# An antibody meets a cupin: working across the interface

The antibody Fv in this study covered a mixed surface on its target, a bacterial cupin. One side was made of strands bearing both greasy and charged side chains. The other was made of loops, including a stretch rich in valine and proline near the C-terminus.

Target sequence: MSGPLAAQEAKVTELLSKDLTNLPGKEGLMITVEYPPGSSDPIHRHKAHAFVYVLEGSVVMQVRGGKQVTLTPGQTFYEGPDDVHVVGRNASGTKPAKFVVFLVKDKGAPVVVPAQ

Starting antibody: VH: QVQLQQPGAELVKPGASVKLSCKASGYSSTFYAIHWVKQRPGRGLEWIGRISLNLGKTAYNEKFKSKATLQVDKPSSTAYMQLSSLTSEDSAVYYCARNSGFYVNSLDYWGQGTTLTVSS VL: QAVVTQESALTTSPGETVTLTCRSSTGAITDDHYANWVQEKPDHLFTGLIGGTSFRIPGVPARFSGSLIGDKAALTITGGQTEDEAIYFCALSIDGVSVFGGGTKLTVL

Predicted complex (target, then binder):
Amino acid sequence: MSGPLAAQEAKVTELLSKDLTNLPGKEGLMITVEYPPGSSDPIHRHKAHAFVYVLEGSVVMQVRGGKQVTLTPGQTFYEGPDDVHVVGRNASGTKPAKFVVFLVKDKGAPVVVPAQ
Amino acid sequence: QVQLQQPGAELVKPGASVKLSCKASGYSSTFYAIHWVKQRPGRGLEWIGRISLNLGKTAYNEKFKSKATLQVDKPSSTAYMQLSSLTSEDSAVYYCARNSGFYVNSLDYWGQGTTLTVSS
Amino acid sequence: QAVVTQESALTTSPGETVTLTCRSSTGAITDDHYANWVQEKPDHLFTGLIGGTSFRIPGVPARFSGSLIGDKAALTITGGQTEDEAIYFCALSIDGVSVFGGGTKLTVL
């Protein structure tokens, strides 16, 4: 049984991207995010509406000014365009976690931008 | 390290088609778009379009929709741009540039460009 | 159709601060336009400098900074060097389409 695993960046896989023709200038993007054991995100924001659904493992999520929550498979989280994501991490030091995110964002915009 | 490799030159006849390549190397674990840009002397840069390397989703400048077709070959990490019905107005340097779609929307790495000459 | 306008040419001297600007015909430039700045040196050598208005691309010298000033996007070179003599392009994302400015020729004398 090994000790702490080396932290790795989240693995992001693009699943689906569509222009939203009834919302001019917007696109929908669906991605999966896999957190290796012990991983965490830097502080960031989305210029988007982001809808999270947990697939595997457990994740800890918090937007600035909100409650920190631990999410398990089937649970959801929401981040709006003005939210700052201050905690995003795997709750486990030994098991990976995976979640899907659906974003409504400007066409061609980045998924995340840095924040303080 | 990320690199974008393009052939240096192509010589083609008017009316023909050409397929320009852009091979990305050094990183493939995040999603990237490859942008194509046209440069003619004294005319600055014209954006042609972009293609997602992972999904092949395209967006085009309207000026180029009937001229350019963007494609990817995922296994080789190679983007292609086909230019059709070539005329002398298509003689230019064509660049590919990478846009990381995850953290920052920027054209961080550029190929050295392919010089296309359309001549009878 | 959007037109992106830059100064055609600017002159500076080593050690001086110079600011290049980028304007859109569609109105004020905001963070939602994701302004990019790219440097072209002789023999078609293109290098990205700034993305997302103000994010300096890793490896770019700290003297380059991006910002919004009024309705414009700006590239500031603080303490310019002779090697900064180049053509600088801005690009904006407008409705998912990238639009390049005409480029600014910076001369360092």

All structures and changes in binding here were predicted by computer, not measured. Residues are numbered sequentially along each chain, and those labelled heavy or light belong to the antibody. A script chose the mutations, and each design was built on the running best and compared with it.

## Heavy CDR2 and CDR3

The first design combined heavy p.Leu55Arg and p.Val104Thr. Heavy Leu55 lay against target Glu14, Leu15 and Leu16, while heavy Val104 grazed target Pro110 and Val112. The predicted call: worse.

The arginine hydrogen-bonded to the backbone of target Leu15 but let go of Leu16. The threonine stayed marginal, and heavy Asn105 lost its bond to target Gly108. The new hydrogen bond may not have repaid these losses.

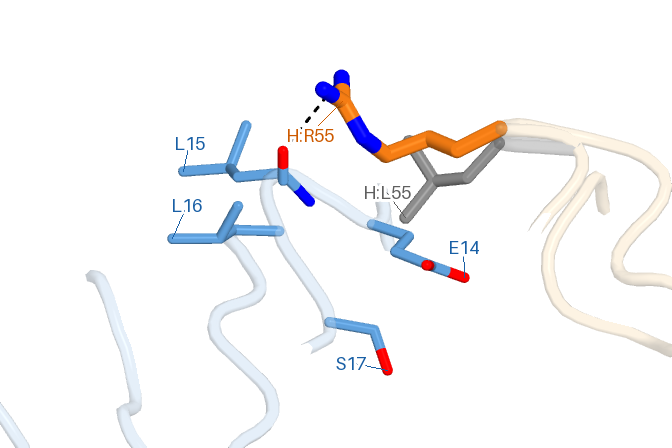
Heavy p.Leu55Arg beside target Glu14 through Ser17, with the old side chain gray, the new one orange and the target blue. Only one of the repeated predictions is pictured each time, with dashes for its possible hydrogen bonds; some don't hold up in repeat predictions, and the text doesn't count them.

Next came heavy p.Leu53Pro and p.Tyr103Phe. The leucine had no lasting contact with the target, and the tyrosine rested on target Val112. If both were introduced, the prediction said, binding would weaken greatly.

The phenylalanine only brushed target Pro110 and Val112, and heavy Gly101 lost its backbone bond to target Val111. The proline made no contact but may have distorted CDR2, so either mutation could have been responsible.

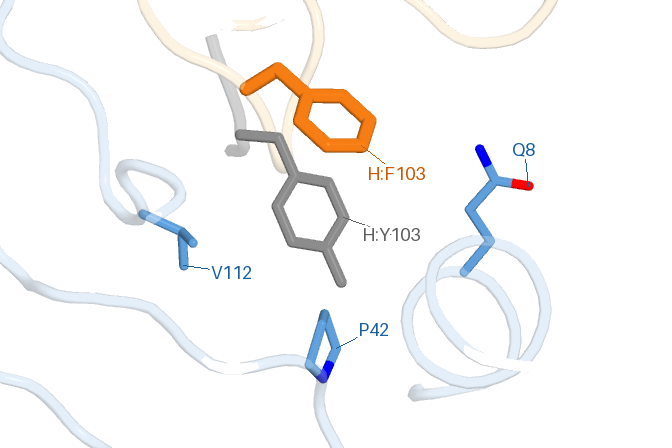
Heavy p.Tyr103Phe with target Gln8, Pro42 and Val112.

Heavy p.Asn99Ser and p.Phe102Tyr both fell in CDR3. Heavy Asn99 stood clear of the target, whereas heavy Phe102 touched target Val12 and Val111 and shared a backbone hydrogen bond with Val112. Summary for this pair: a predicted improvement, and both were carried forward.

The serine remained out of contact. The tyrosine added packing against target Val112 and a backbone bond to Val111. Heavy Val104 and light Phe55 reached target Val113, although heavy Asn105 released target Gly108 and Pro110. Closer pairing with the valine-rich stretch probably helped.

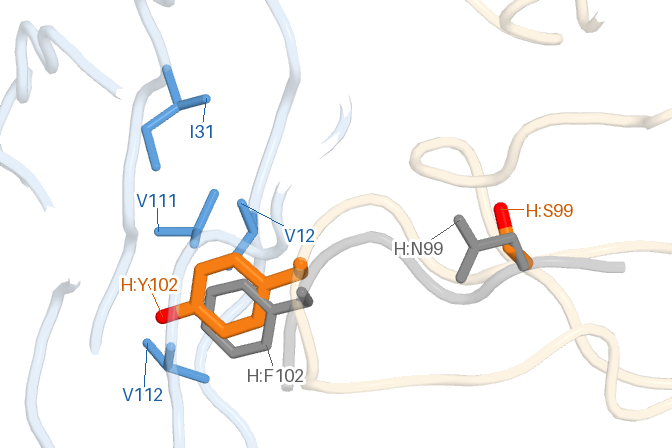
Heavy p.Phe102Tyr and p.Asn99Ser with target Val12, Ile31, Val111 and Val112.

In CDR2, heavy p.Asn54Gln came with p.Lys57His. The asparagine hydrogen-bonded to the backbone of target Glu14, and the lysine bonded to target Ser17 and formed salt bridges with Asp19 and Glu27. The computed call: far worse.

The glutamine touched target Glu14 without the hydrogen bond. The histidine bonded to the backbone of target Ser17, but the salt bridges vanished. Shorter and mostly neutral, histidine was probably a poor partner for this acidic patch.

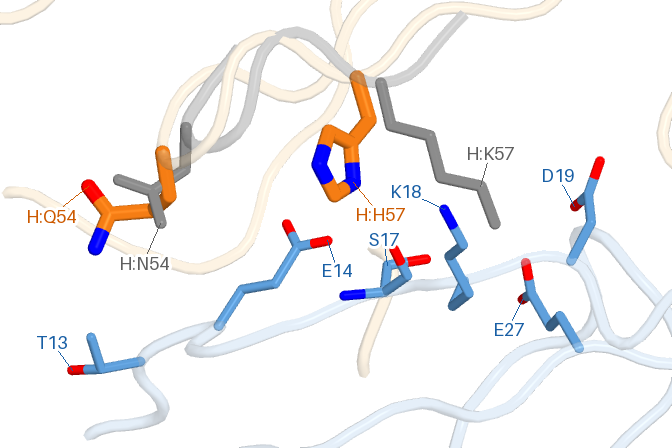
Heavy p.Lys57His and p.Asn54Gln with target Glu14, Ser17, Asp19 and Glu27.

## Along the target's C-terminal loop

Heavy p.Tyr103Asn was paired with light p.Phe55Tyr. Heavy Tyr103 touched target Leu5 and Val112, and light Phe55 covered target Val113 and Pro114. If these went in, binding was expected to improve, so both joined the running best.

Light Tyr55 kept the ring's contacts and added a hydrogen bond to the backbone of target Pro114. The asparagine merely skimmed target Pro110 and Val112. The added bond was a plausible source of the gain, though neither mutation was tested alone.

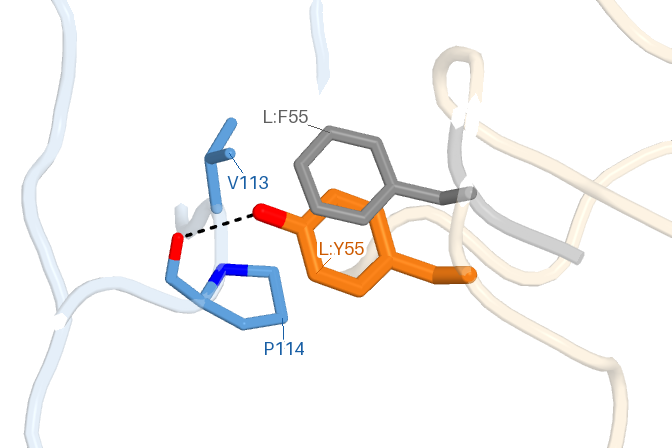
Light p.Phe55Tyr beside target Val113 and Pro114.

Heavy p.Tyr102Thr and light p.Tyr55Arg then replaced the tyrosines lying on target Val12, Val111 and Val112, and on target Val113 and Pro114, respectively. In summary: a large predicted setback.

The threonine retained only a backbone bond to target Val111, and the arginine found no stable partner. This nonpolar surface seemed to suit broad rings better than a small polar side chain or a charged one.

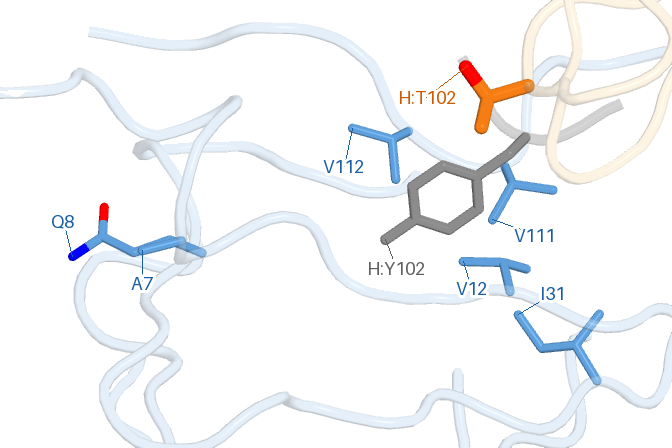
Heavy p.Tyr102Thr with target Val12, Ile31, Val111 and Val112.

Light p.Asp31Glu and p.Ser93Leu changed an aspartate that grazed target Lys47 and a serine with no regular contact. The modelled call: better, and the running best took both.

The glutamate stayed just as peripheral, but the leucine settled against target Gly108 and Ala109. Such small residues leave room for a larger neighbor, and filling that space likely explained the gain.

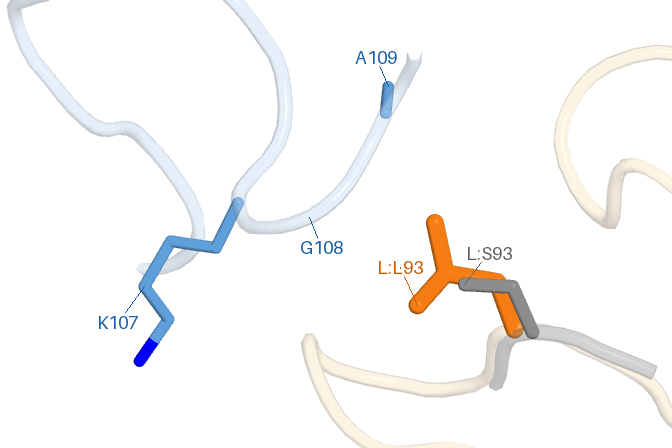
Light p.Ser93Leu beside target Lys107, Gly108 and Ala109.

## Heavy CDR1 and the patch around target Val12

Heavy p.Phe31Arg and p.Tyr102Met altered rings that shared a patch. Heavy Phe31 touched target Val12, Glu14, Leu29, Ile31 and Val111, while heavy Tyr102 touched target Val12, Ile31, Val111 and Val112. With both introduced, binding was predicted to weaken.

The arginine held only target Val12. The methionine still reached the valines but lost target Ile31 and the backbone bonds. Flexible chains apparently covered this patch less well than rings.

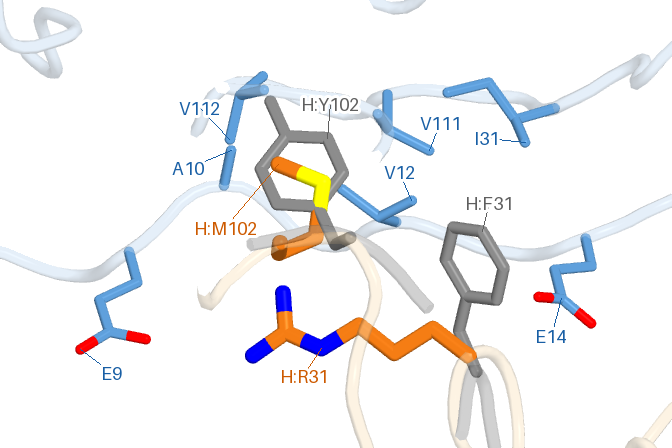
Heavy p.Tyr102Met and p.Phe31Arg with target Val12, Glu14, Ile31, Val111 and Val112.

Heavy p.Tyr27Ile, at a position off the interface, accompanied heavy p.Tyr102Asp, which replaced that same ring on the target's valines. Summary of the prediction: a large setback.

The isoleucine made no contact, the aspartate scarcely reached target Val112, and heavy Ser52 lost its bond to target Glu14. Burying a charge among hydrophobic residues is costly, which probably kept the aspartate from settling in.

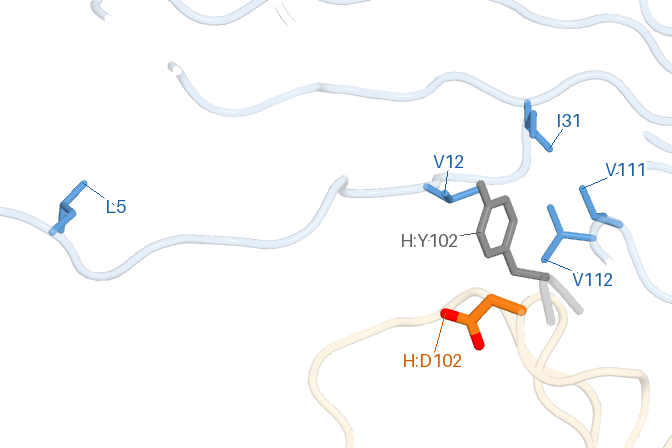
Heavy p.Tyr102Asp with target Val12, Ile31, Val111 and Val112.

Heavy p.Ser28Thr and light p.Ile57Val changed residues that had no persistent hold on the target. The predicted call: about the same, leaving the running best unchanged.

Neither replacement engaged the target, so these conservative swaps presumably had little to disturb.

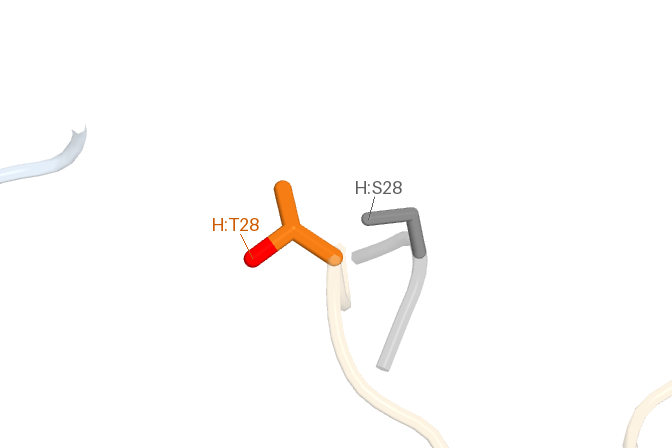
Heavy p.Ser28Thr, with no target residue near enough to draw.

Heavy p.Tyr27His and p.Tyr102Phe revisited the noncontacting CDR1 tyrosine and the CDR3 tyrosine on the hydrophobic patch. If they were introduced, binding was expected to weaken.

The histidine stayed off the target. The phenylalanine kept target Val12 and Val112 but lost Ile31, Val111 and the backbone bonds. Together with the earlier opposite swap, this suggested that the hydroxyl helped seat the ring, although both comparisons included another mutation.

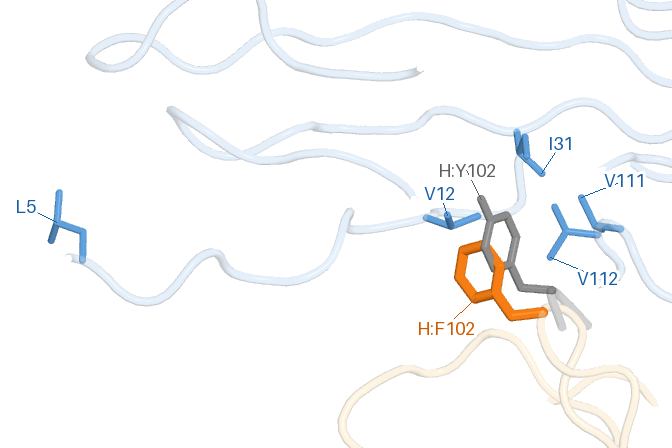
Heavy p.Tyr102Phe with target Val12, Ile31, Val111 and Val112.

Heavy p.Phe31Tyr added a hydroxyl to the ring near target Val12, Leu29 and Ile31, while light p.Leu93Val shortened the side chain on target Gly108 and Ala109. Summary for these mutations: a large computed setback.

The tyrosine lost target Ile31, the valine lost target Ala109, and light Tyr55 slipped off target Val113. Both sites may have needed a close fit, but these modest losses did not fully explain so large a drop.

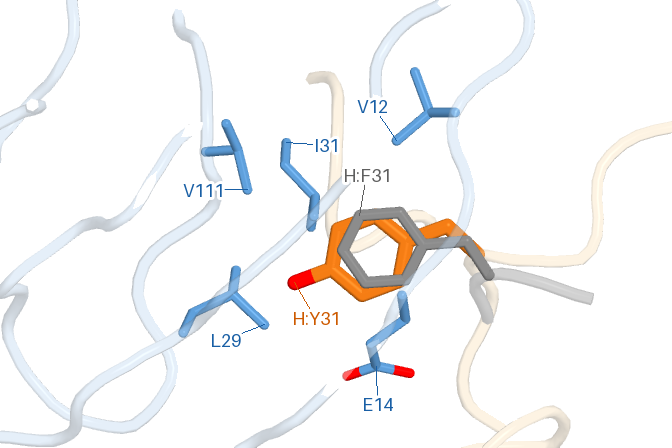
Heavy p.Phe31Tyr among target Val12, Glu14, Leu29, Ile31 and Val111.

## Around target Glu14 and Pro110

Heavy p.Ser29His and p.Ser52Thr followed. Heavy Ser29 brushed target Val12, and heavy Ser52 hydrogen-bonded to target Glu14. The call, as predicted: worse.

The histidine had no lasting contact, and the threonine lost the hydrogen bond, perhaps because its extra methyl turned the hydroxyl away. Across the interface, light Tyr55 also lost its bond to target Pro114.

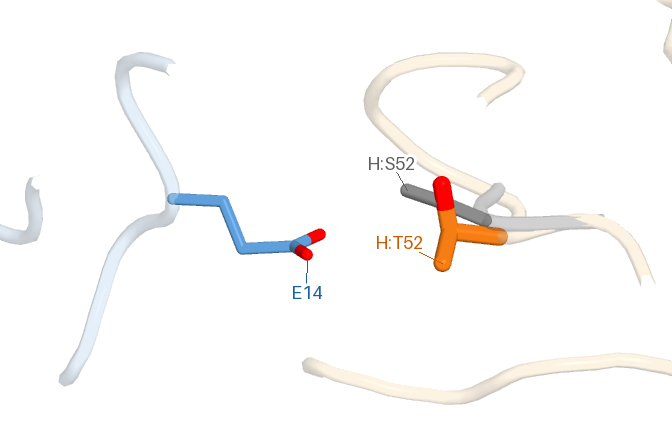
Heavy p.Ser52Thr beside target Glu14.

Heavy p.Ser29Phe and p.Asn103Tyr put rings where the serine grazed target Val12 and the asparagine grazed target Pro110 and Val112. With these introduced, modelled binding weakened.

The phenylalanine did not engage the target and the tyrosine remained marginal, while heavy Val104 gained a backbone bond to target Val112. The contacts did not explain this result.

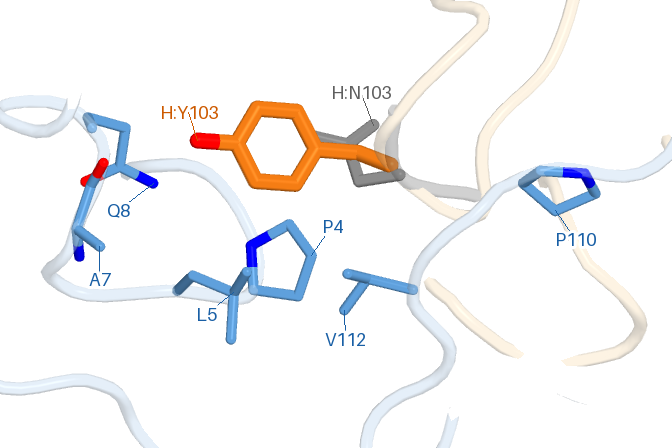
Heavy p.Asn103Tyr with target Leu5, Pro110 and Val112.

Light p.Tyr34Asp and p.Arg56Thr replaced a tyrosine lying on target Ala109 and Pro110 and an arginine with no firm contact. Summary for the pair: a large predicted setback.

The aspartate only skimmed target Lys47, Ala109 and Pro110, and the threonine made no contact. Light Glu31 gained a hydrogen bond to target Lys47, but heavy Phe31 and Val104 lost some packing. Aromatic rings stack well on proline, so removing this one was the likelier cause.

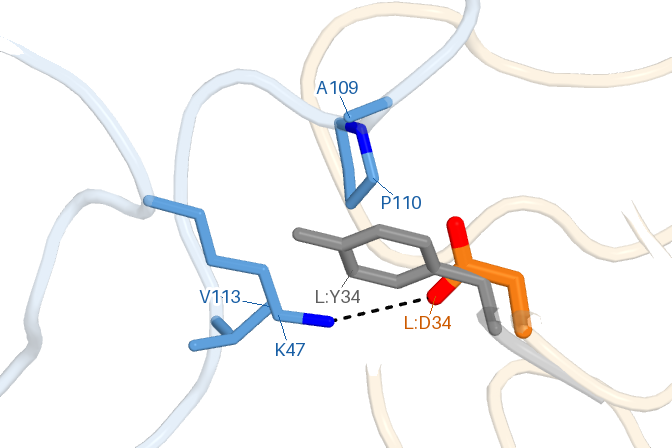
Light p.Tyr34Asp with target Lys47, Ala109, Pro110 and Val113.

## The whole interface

The overall best carried heavy p.Asn99Ser, p.Phe102Tyr and p.Tyr103Asn, with light p.Asp31Glu, p.Phe55Tyr and p.Ser93Leu. Its predicted binding was far better than that of the starting antibody, and its interface was modelled with confidence.

Final antibody: VH: QVQLQQPGAELVKPGASVKLSCKASGYSSTFYAIHWVKQRPGRGLEWIGRISLNLGKTAYNEKFKSKATLQVDKPSSTAYMQLSSLTSEDSAVYYCARSSGYNVNSLDYWGQGTTLTVSS VL: QAVVTQESALTTSPGETVTLTCRSSTGAITEDHYANWVQEKPDHLFTGLIGGTSYRIPGVPARFSGSLIGDKAALTITGGQTEDEAIYFCALLIDGVSVFGGGTKLTVL

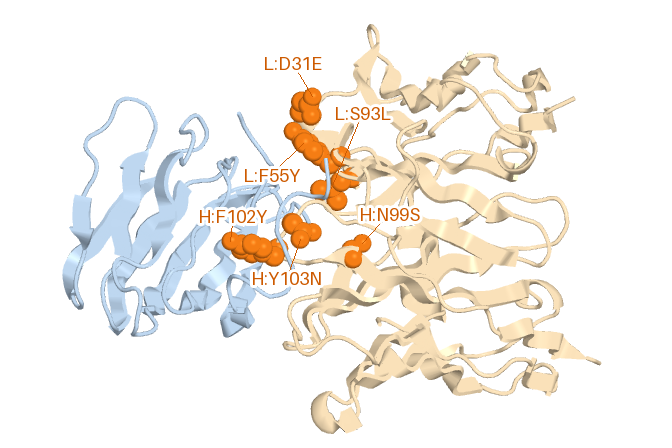
The final complex, with the target pale blue, the antibody pale orange and side chains that differ from the start as orange spheres.

The predictions favored aromatic rings over this target's nonpolar surface: heavy Phe31 and Tyr102 around target Val12, Ile31 and Val111, light Tyr34 on target Pro110, and light Tyr55 on target Val113 and Pro114. Heavy Tyr102 and light Tyr55 also bonded to the target's backbone, while heavy Val104 and light Leu93 added aliphatic packing along the loop. On the polar side, the favored arrangement had short hydrogen bonders, heavy Ser52 and Asn54, at target Glu14, and the long, positive heavy Lys57 reaching target Asp19 and Glu27.

Because mutations came in pairs, these preferences remained inferences. Taken together, the predictions argued against replacing those rings with charged, small or flexible side chains, against giving up the lysine's salt bridges, and against assuming that a conservative swap at a close contact would be harmless.